Scientist: The target is a cupin domain-containing protein from Actinomycetes, with this sequence: MDLTPPRVRRFSSAIGDDAIRFGDGILIAPAFGKEANTTMSAYTSFLYAGARADLPASYAEVWVVLSGALRVGAGSDAVTVGAGDFVHVPEQAPGVVEALEDTTMVCVSMPAH

The starting minibinder is: NRFEGYSPEERREAAREQAEEMIQGFGPEDDDDAYRFLQFFYGGDFTEAEIQRIMELMREMLAQ

Structure prediction before any mutation:
């Protein structure tokens, strides 16, 4: 196999019918991960209003909200993030994410998984 | 790999802990989604055999 130089790759944030369904009201559309030989992974997620999940444990993420709004974190440390803004979810961050309305976001993780 | 250096017993416990997490988000009819979730989020950490074991544990926990 030829070694090729790295190339810029474009991905859609659209959620297709092949999305992974997680929990009640969360859809996950992988974009790239460990197979892309990168240090990060990326996916798009859609959350129906009221959807909840525990925060990730073993990797850190950035979540860029394209539409909607989320509450993220634990108790009094929780923050709200809406469209056009983003959050850093550190490795081992305590708490939950809750979608305050139907939300689409792009998520990038390090290290790749 | 976040489990580098783990003993076989530690890897088995990690798999059990993951299965406990999986039942928080997946029910008895969600095998395909659960497997794809594991592959995407944890395929760099668990072997395919371990992923299959997690799926078995999940099914057992949900059947109880």
């Amino acid at each position: 196999m030829d070694l090729t130089p790295p190339r810029v790759r474009r991905f859609s944030s659209a959620i297709g019918d092949d999305a992974i369904r997680f929990g009640d009201g969360i859809l996950i559309a992988p974009a790239f991960g460990k197979e892309a030989n990168t240090t990060m992974s990326a996916y798009t997620s859609f959350l129906y209003a009221g959807a909840r999940a525990d925060l990730p444990a073993s990797y850190a993420e950035v979540w860029v909200v394209l539409s909607g709004a989320l509450r993220v974190g634990a108790g009094s440390d929780a923050v709200t993030v809406g469209a056009g803004d983003f959050v850093h979810v550190p490795e081992q961050a305590p708490g939950v994410v809750e979608a305050l309305e139907d939300t689409t976001m792009v998520c990038v993780s390090m290290p790749a998984h | 790999n976040r489990f580098e250096g783990y003993s076989p017993e530690e890897r088995r416990e990690a798999a059990r802990e993951q299965a406990e997490e999986m039942i928080q988000g997946f029910g008895p009819e969600d095998d395909d989604d659960a497997y794809r979730f594991l592959q995407f989020f944890y395929g760099g950490d668990f072997t395919e055999a371990e992923i299959q074991r997690i799926m078995e544990l999940m099914r057992e926990m949900l059947a109880q």

Colleague: All the structures and binding effects here come from computation, not measurement.

Scientist: What happens when the binder takes Arg12 to Glu and Phe37 to Val?

Colleague: The calculation is about indifferent, so the start remains the running best. Position 12 has no steady target contact either way. In the binder's second helix, Phe37 lies against target Phe22 and Ile28, while the smaller Val keeps only Phe22. Binder Arg2 and Gly25 lose hydrogen bonds, and binder Phe26 gains contact with target Arg21. The ring at 37 seems dispensable here.

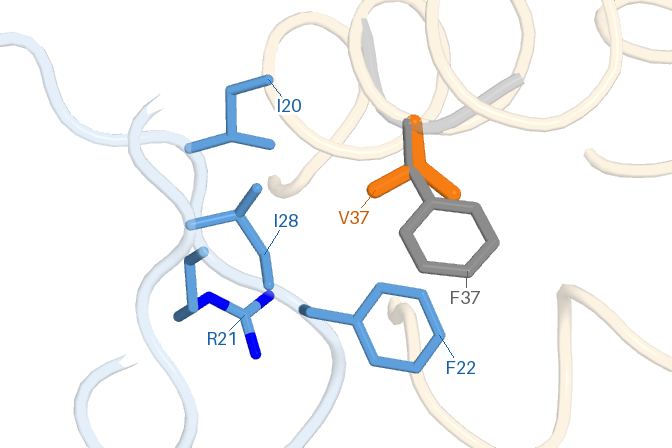
Binder Phe37 to Val, with the old side chain gray, the new one orange, and target residues including Phe22 and Ile28 blue. Throughout, dashed lines are the polar contacts of just the one model drawn; the discussion ignores those that don't recur across predictions.

Scientist: And Arg36 to Tyr with Phe41 to Ile?

Colleague: That pair is strongly disfavored. Binder Arg36 normally hydrogen-bonds to the target's Asp18 backbone and rests on its Ile20, while binder Phe41 nestles among target Ile28, Tyr43, Tyr59 and His113. With both replaced, the binder cannot be placed reliably, and either edit could be responsible.

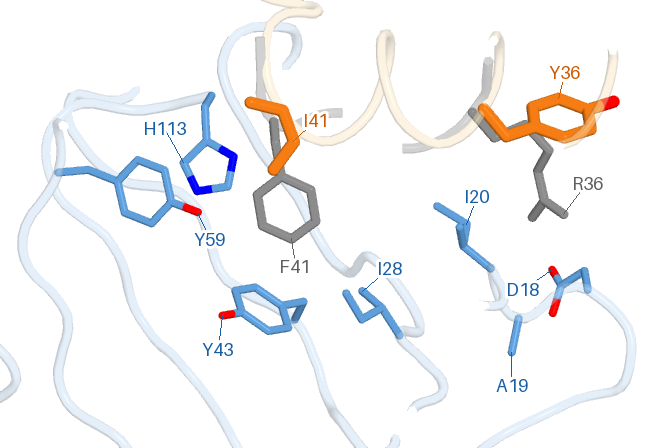
Binder Arg36 to Tyr and Phe41 to Ile, with target Asp18, Ile20, Ile28 and Tyr43.

Scientist: What about Phe40 to Leu?

Colleague: The calculation disfavors it. Binder Phe40, in the second helix, contacts target Pro30, Tyr43 and His113. Leu keeps Pro30 and the backbone hydrogen bond to His113 but loses packing against both rings, suggesting that hydrophobicity alone is insufficient. Binder Asp30 and Asp33 also each lose a polar link to target Arg21.

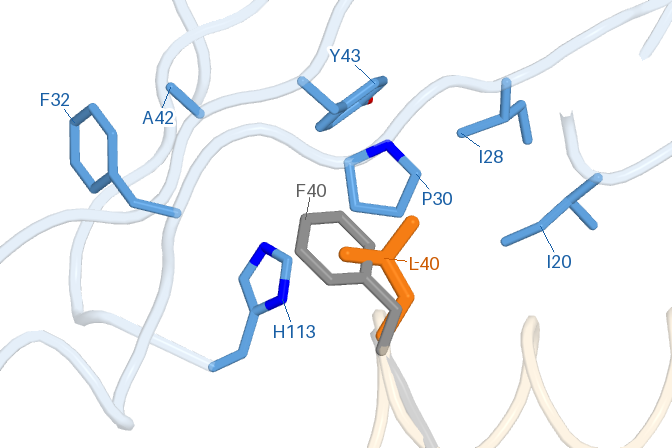
Binder Phe40 to Leu, with target Pro30, Tyr43 and His113.

Scientist: How does Arg2 to His fare?

Colleague: It is neither favored nor disfavored, and is not kept. The binder's loop residue Arg2 hydrogen-bonds to target Ser58, whereas His only grazes Ser58 and Glu91. The salt bridge from binder Asp30 to target Arg21 also goes, so neither link appears essential.

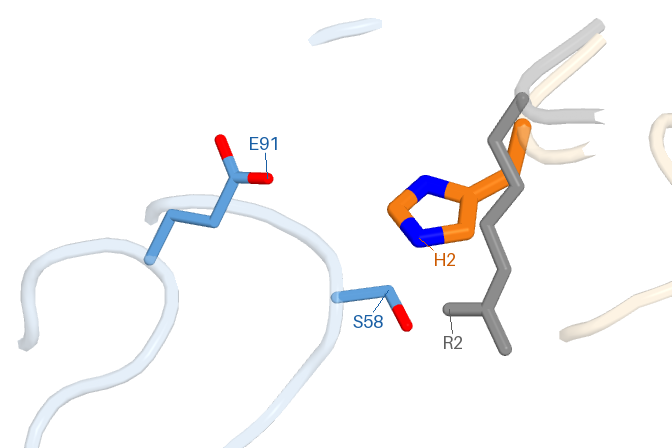
Binder Arg2 to His, with target Ser58 and Glu91.

Scientist: What comes of Phe26 to Val plus Asp33 to Thr?

Colleague: The design is heavily disfavored. In the running best, binder Phe26 reaches from a loop to target Phe22, and binder Asp33, in the second helix, holds target Arg21 through packing, a salt bridge and a hydrogen bond to its backbone. The edits remove a ring and a charge together, and no dependable complex emerges to show which matters.

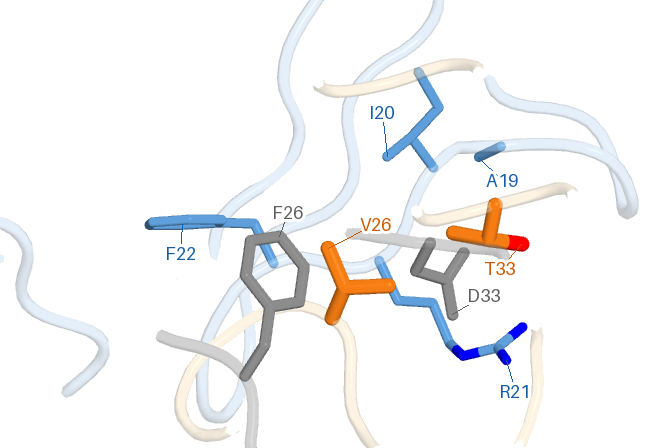
Binder Phe26 to Val and Asp33 to Thr, with target Arg21 and Phe22.

Scientist: And Asp30 to Tyr with Gly44 to Ala?

Colleague: This is favored by the calculation, and both edits enter the running best. In the binder's loop, Tyr30 trades a salt bridge with target Arg21 for packing against it. Binder Gly44 only skims target Lys34 and His113, but Ala packs against His113, and binder positions 43 and 44 both gain backbone hydrogen bonds to it. Ala may steady the end of the second helix, though the credit cannot be divided between the edits.

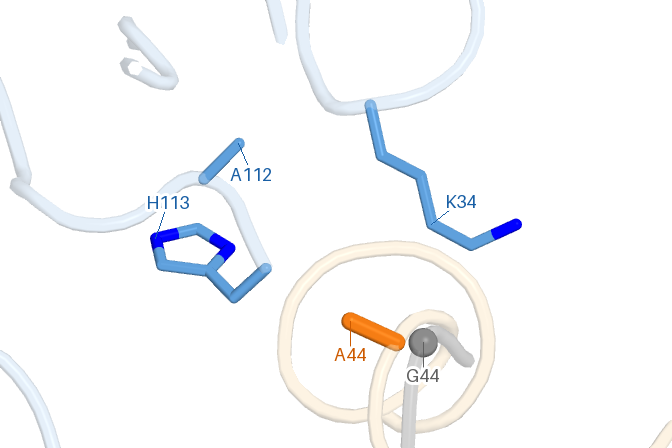
Binder Gly44 to Ala, with target Lys34, Ala112 and His113.

Scientist: From there, what do Phe41 to Ser and Ala44 to Gln do?

Colleague: They are strongly disfavored, leaving the binding arrangement uncertain. Small, polar Ser probably cannot replace Phe against target Ile28, Tyr43 and His113, but Gln also replaces the Ala that engages His113, so both may contribute.

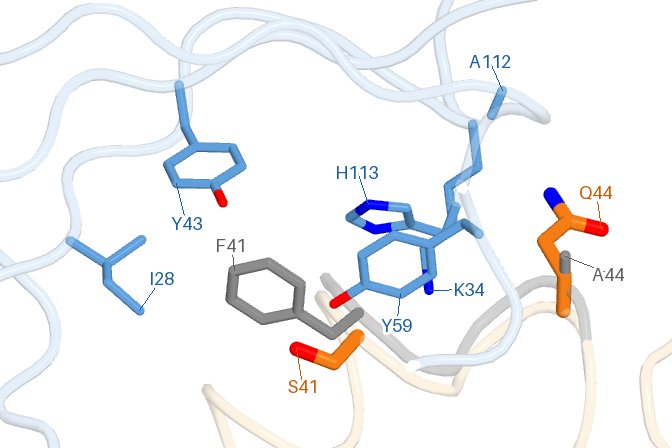
Binder Phe41 to Ser and Ala44 to Gln, with target Ile28, Tyr43 and His113.

Scientist: How about Glu29 to Gln and Gly43 to Tyr?

Colleague: The calculation disfavors them by a wide margin. Binder loop position 29 loses its faint touch on target Arg21. The new Tyr reaches target Lys34 and Glu35 and keeps the backbone bond to His113, but binder Ala44 loses its hold on that histidine and binder Phe37 leaves target Ile20. The added bulk may displace the helix end.

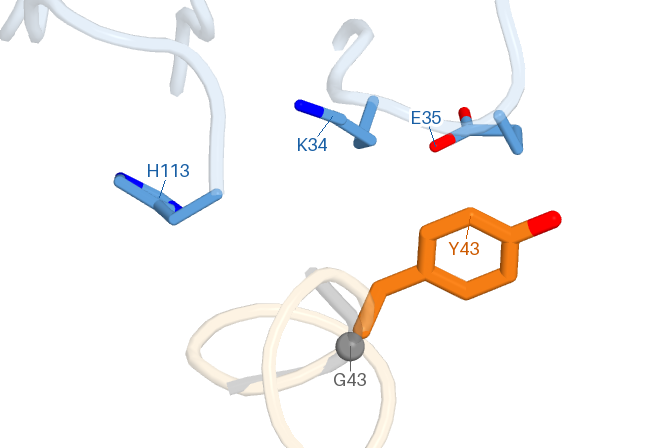
Binder Gly43 to Tyr, with target Lys34, Glu35 and His113.

Scientist: What does Phe40 to Asn give?

Colleague: A strongly disfavored design, with no trustworthy placement on the target. A short polar amide is presumably a poor substitute for the ring lying against target Pro30, Tyr43 and His113.

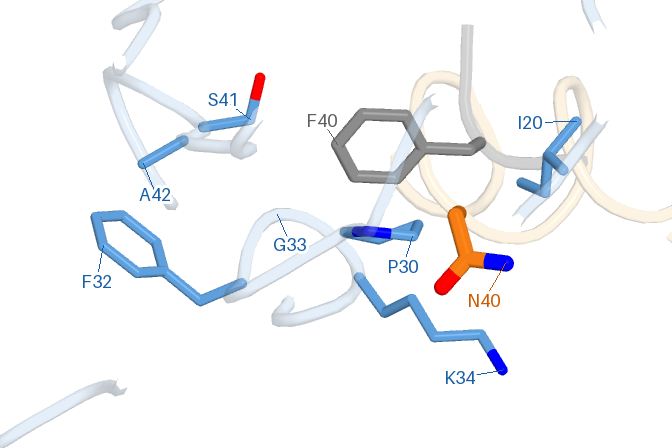
Binder Phe40 to Asn, with target Pro30, Phe32 and Ala42.

Scientist: And Phe41 to Leu?

Colleague: It is heavily disfavored, and the model cannot settle on a bound position. Leu is still hydrophobic, so the patch formed by target Ile28, Tyr43 and His113 seems to need the size or flat face of Phe.

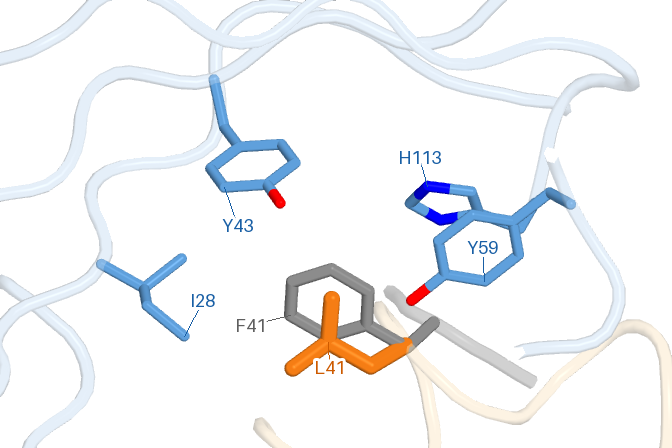
Binder Phe41 to Leu, with target Ile28, Tyr43, Tyr59 and His113.

Scientist: What happens with Asp33 to Trp?

Colleague: The calculation strongly disfavors it. Trp lies against target Ile20 and Arg21 but forfeits the salt bridge and hydrogen bond to Arg21. Binder Tyr30 also leaves that arginine, and binder Ala44 leaves target His113. Extra packing apparently cannot make up for the lost carboxylate.

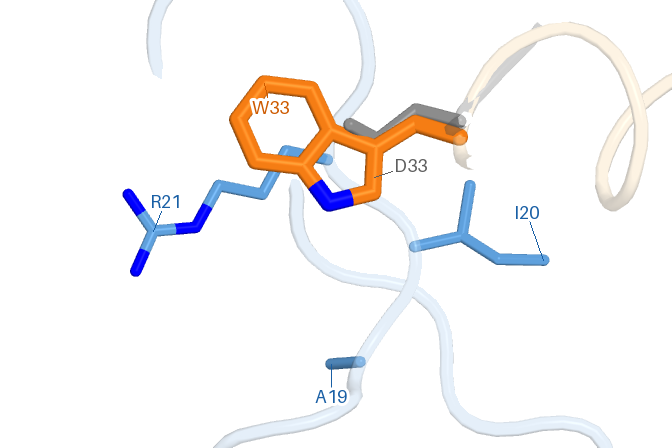
Binder Asp33 to Trp, with target Ala19, Ile20 and Arg21.

Scientist: Suppose Phe41 to Leu comes with Asp45 to Glu?

Colleague: That is also strongly disfavored. In the binder's loop, the longer Glu hydrogen-bonds to target Ser58, which Asp hardly reaches. But Leu only brushes target Ile28, Tyr59 and His113, and binder Gly43 and Ala44 lose their backbone bonds to the target. The new bond does not appear to compensate for the missing ring.

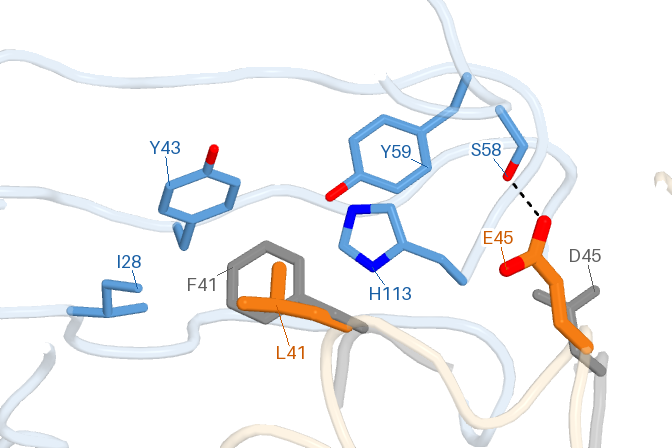
Binder Phe41 to Leu and Asp45 to Glu, with target Ile28, Ser58 and His113.

Scientist: What about Ala44 to Gln alone?

Colleague: It is disfavored. Gln packs against target Lys34 as well as His113, but lacks Ala's backbone hydrogen bond to His113. That bond may matter more than a longer side chain's reach.

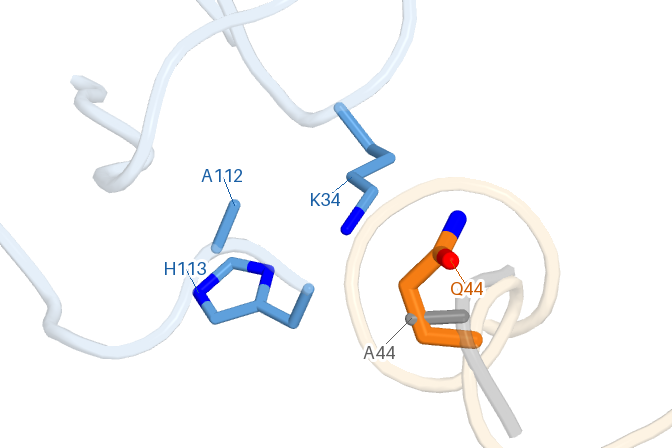
Binder Ala44 to Gln, with target Lys34, Ala112 and His113.

Scientist: And Phe40 to Tyr with Ala44 to Gly?

Colleague: The pair is disfavored by a large margin. Tyr keeps Phe's contacts and adds hydrogen bonds to the backbones of target Phe32 and Ala42. Gly, however, loses target His113, and binder Gly43 loses its bond there too. The cost could lie in a looser helix end, in accommodating the hydroxyl, or in both.

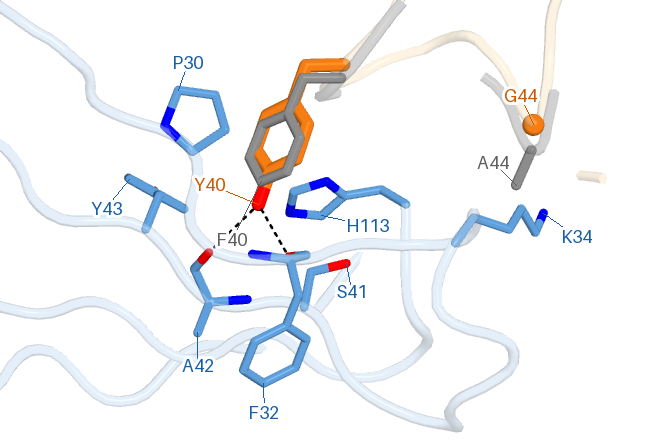
Binder Phe40 to Tyr and Ala44 to Gly, with target Phe32, Ala42 and His113.

Scientist: How do Gln39 to Phe and Phe41 to Ile fare?

Colleague: The calculation heavily disfavors them and yields no reliable complex. Binder Gln39 scarcely meets target His113, whereas binder Phe41 sits against target Ile28, Tyr43 and His113. Given the other edits at 41, losing that ring is the likelier cause, though it is not isolated here.

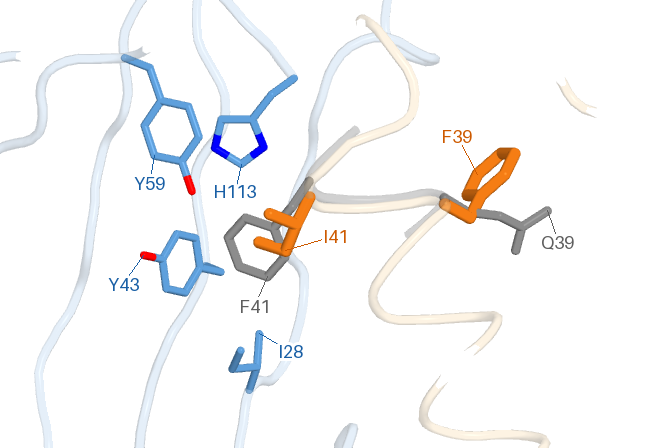
Binder Gln39 to Phe and Phe41 to Ile, with target Ile28, Tyr43 and His113.

Scientist: What does Asp33 to Leu do?

Colleague: It is strongly disfavored, and the binder's position becomes uncertain. Leu branches like Asp but can form neither the salt bridge nor the side-chain hydrogen bond with target Arg21, which again points to the carboxylate.

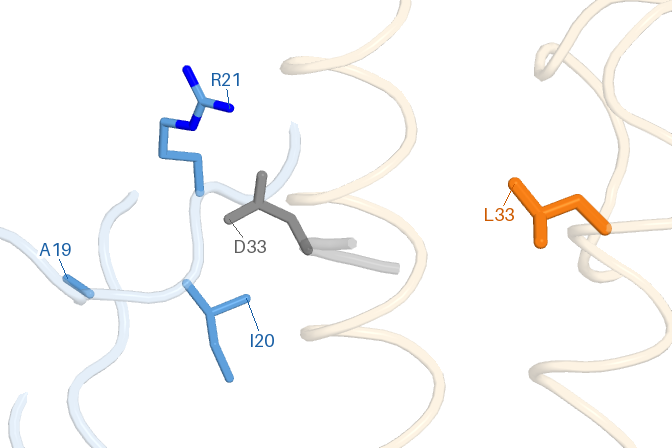
Binder Asp33 to Leu, laid onto the earlier design's pose, with target Ala19, Ile20 and Arg21.

Scientist: And Phe26 to Glu with Tyr42 to Ser?

Colleague: That design is greatly disfavored. Where Phe rests on target Phe22, Glu only skims Phe22, Gly23 and Arg52, and binder Gly25 loses its backbone bond to target Gly23. Binder position 42 hardly touches target His113 either way. Lost hydrophobic packing is a plausible cause, but Ser might also affect the binder's own fold.

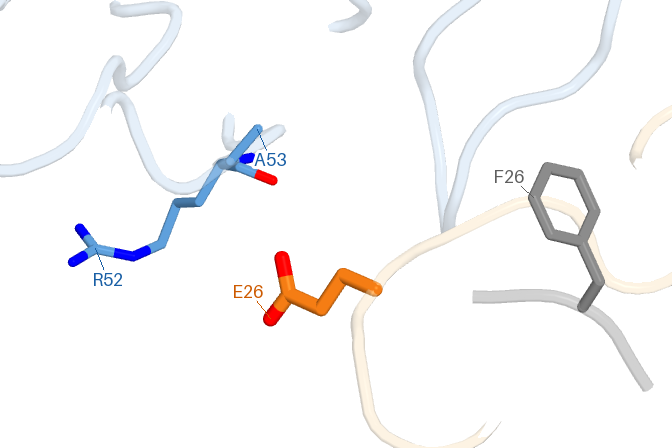
Binder Phe26 to Glu, with the old binder laid onto the new pose, beside target Arg52 and Ala53.

Scientist: What about Gly25 to Asn?

Colleague: The calculation favors it, and it joins the running best. In the binder's first helix, Asn keeps Gly's backbone hydrogen bond to target Gly23 and adds packing against Phe22 and Gly23. That extra surface probably outweighs binder Phe37 losing contact with target Ile20.

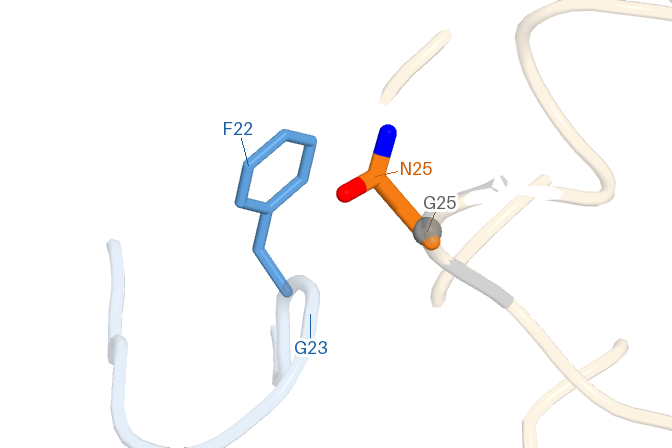
Binder Gly25 to Asn, with target Phe22 and Gly23.

Scientist: Which design is best overall?

Colleague: The one carrying Gly25 to Asn, Asp30 to Tyr and Gly44 to Ala. It is strongly favored over the start, with a confidently predicted interface. Its sequence is: NRFEGYSPEERREAAREQAEEMIQNFGPEYDDDAYRFLQFFYGADFTEAEIQRIMELMREMLAQ

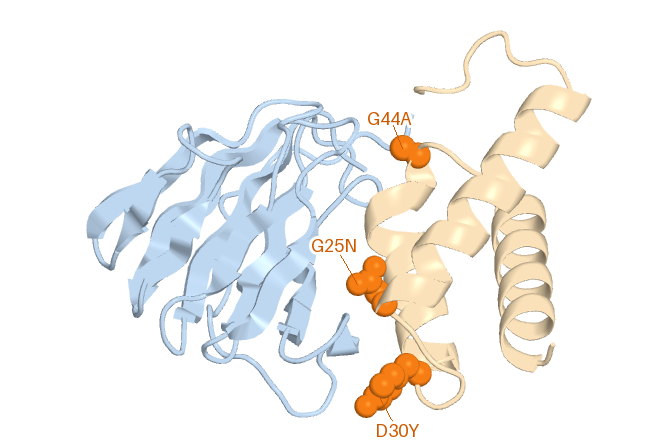
The final complex, with the target pale blue, the binder pale orange and side chains that differ from the start as orange spheres.

Scientist: So what does this target want from a binder?

Colleague: The predictions favor Phe at binder positions 40 and 41, covering target Pro30, Ile28, Tyr43 and His113, and Asp at binder position 33, paired with target Arg21. Around target Phe22 they favor binder Asn25 and probably Phe26. Binder Tyr30 and Ala44 are favored as a pair, with small residues at 43 and 44 seemingly letting the backbone bond to target His113. Binder Arg36 keeps its contacts with target Asp18 and Ile20, though its own contribution is untested, while positions 2 and 37 look more tolerant.

The predictions argue against aliphatic or small polar replacements at binder positions 40 and 41, hydrophobic residues at 33, and longer side chains at 44 and possibly 43. Designs that disturb these anchors are disfavored even when they gain new contacts.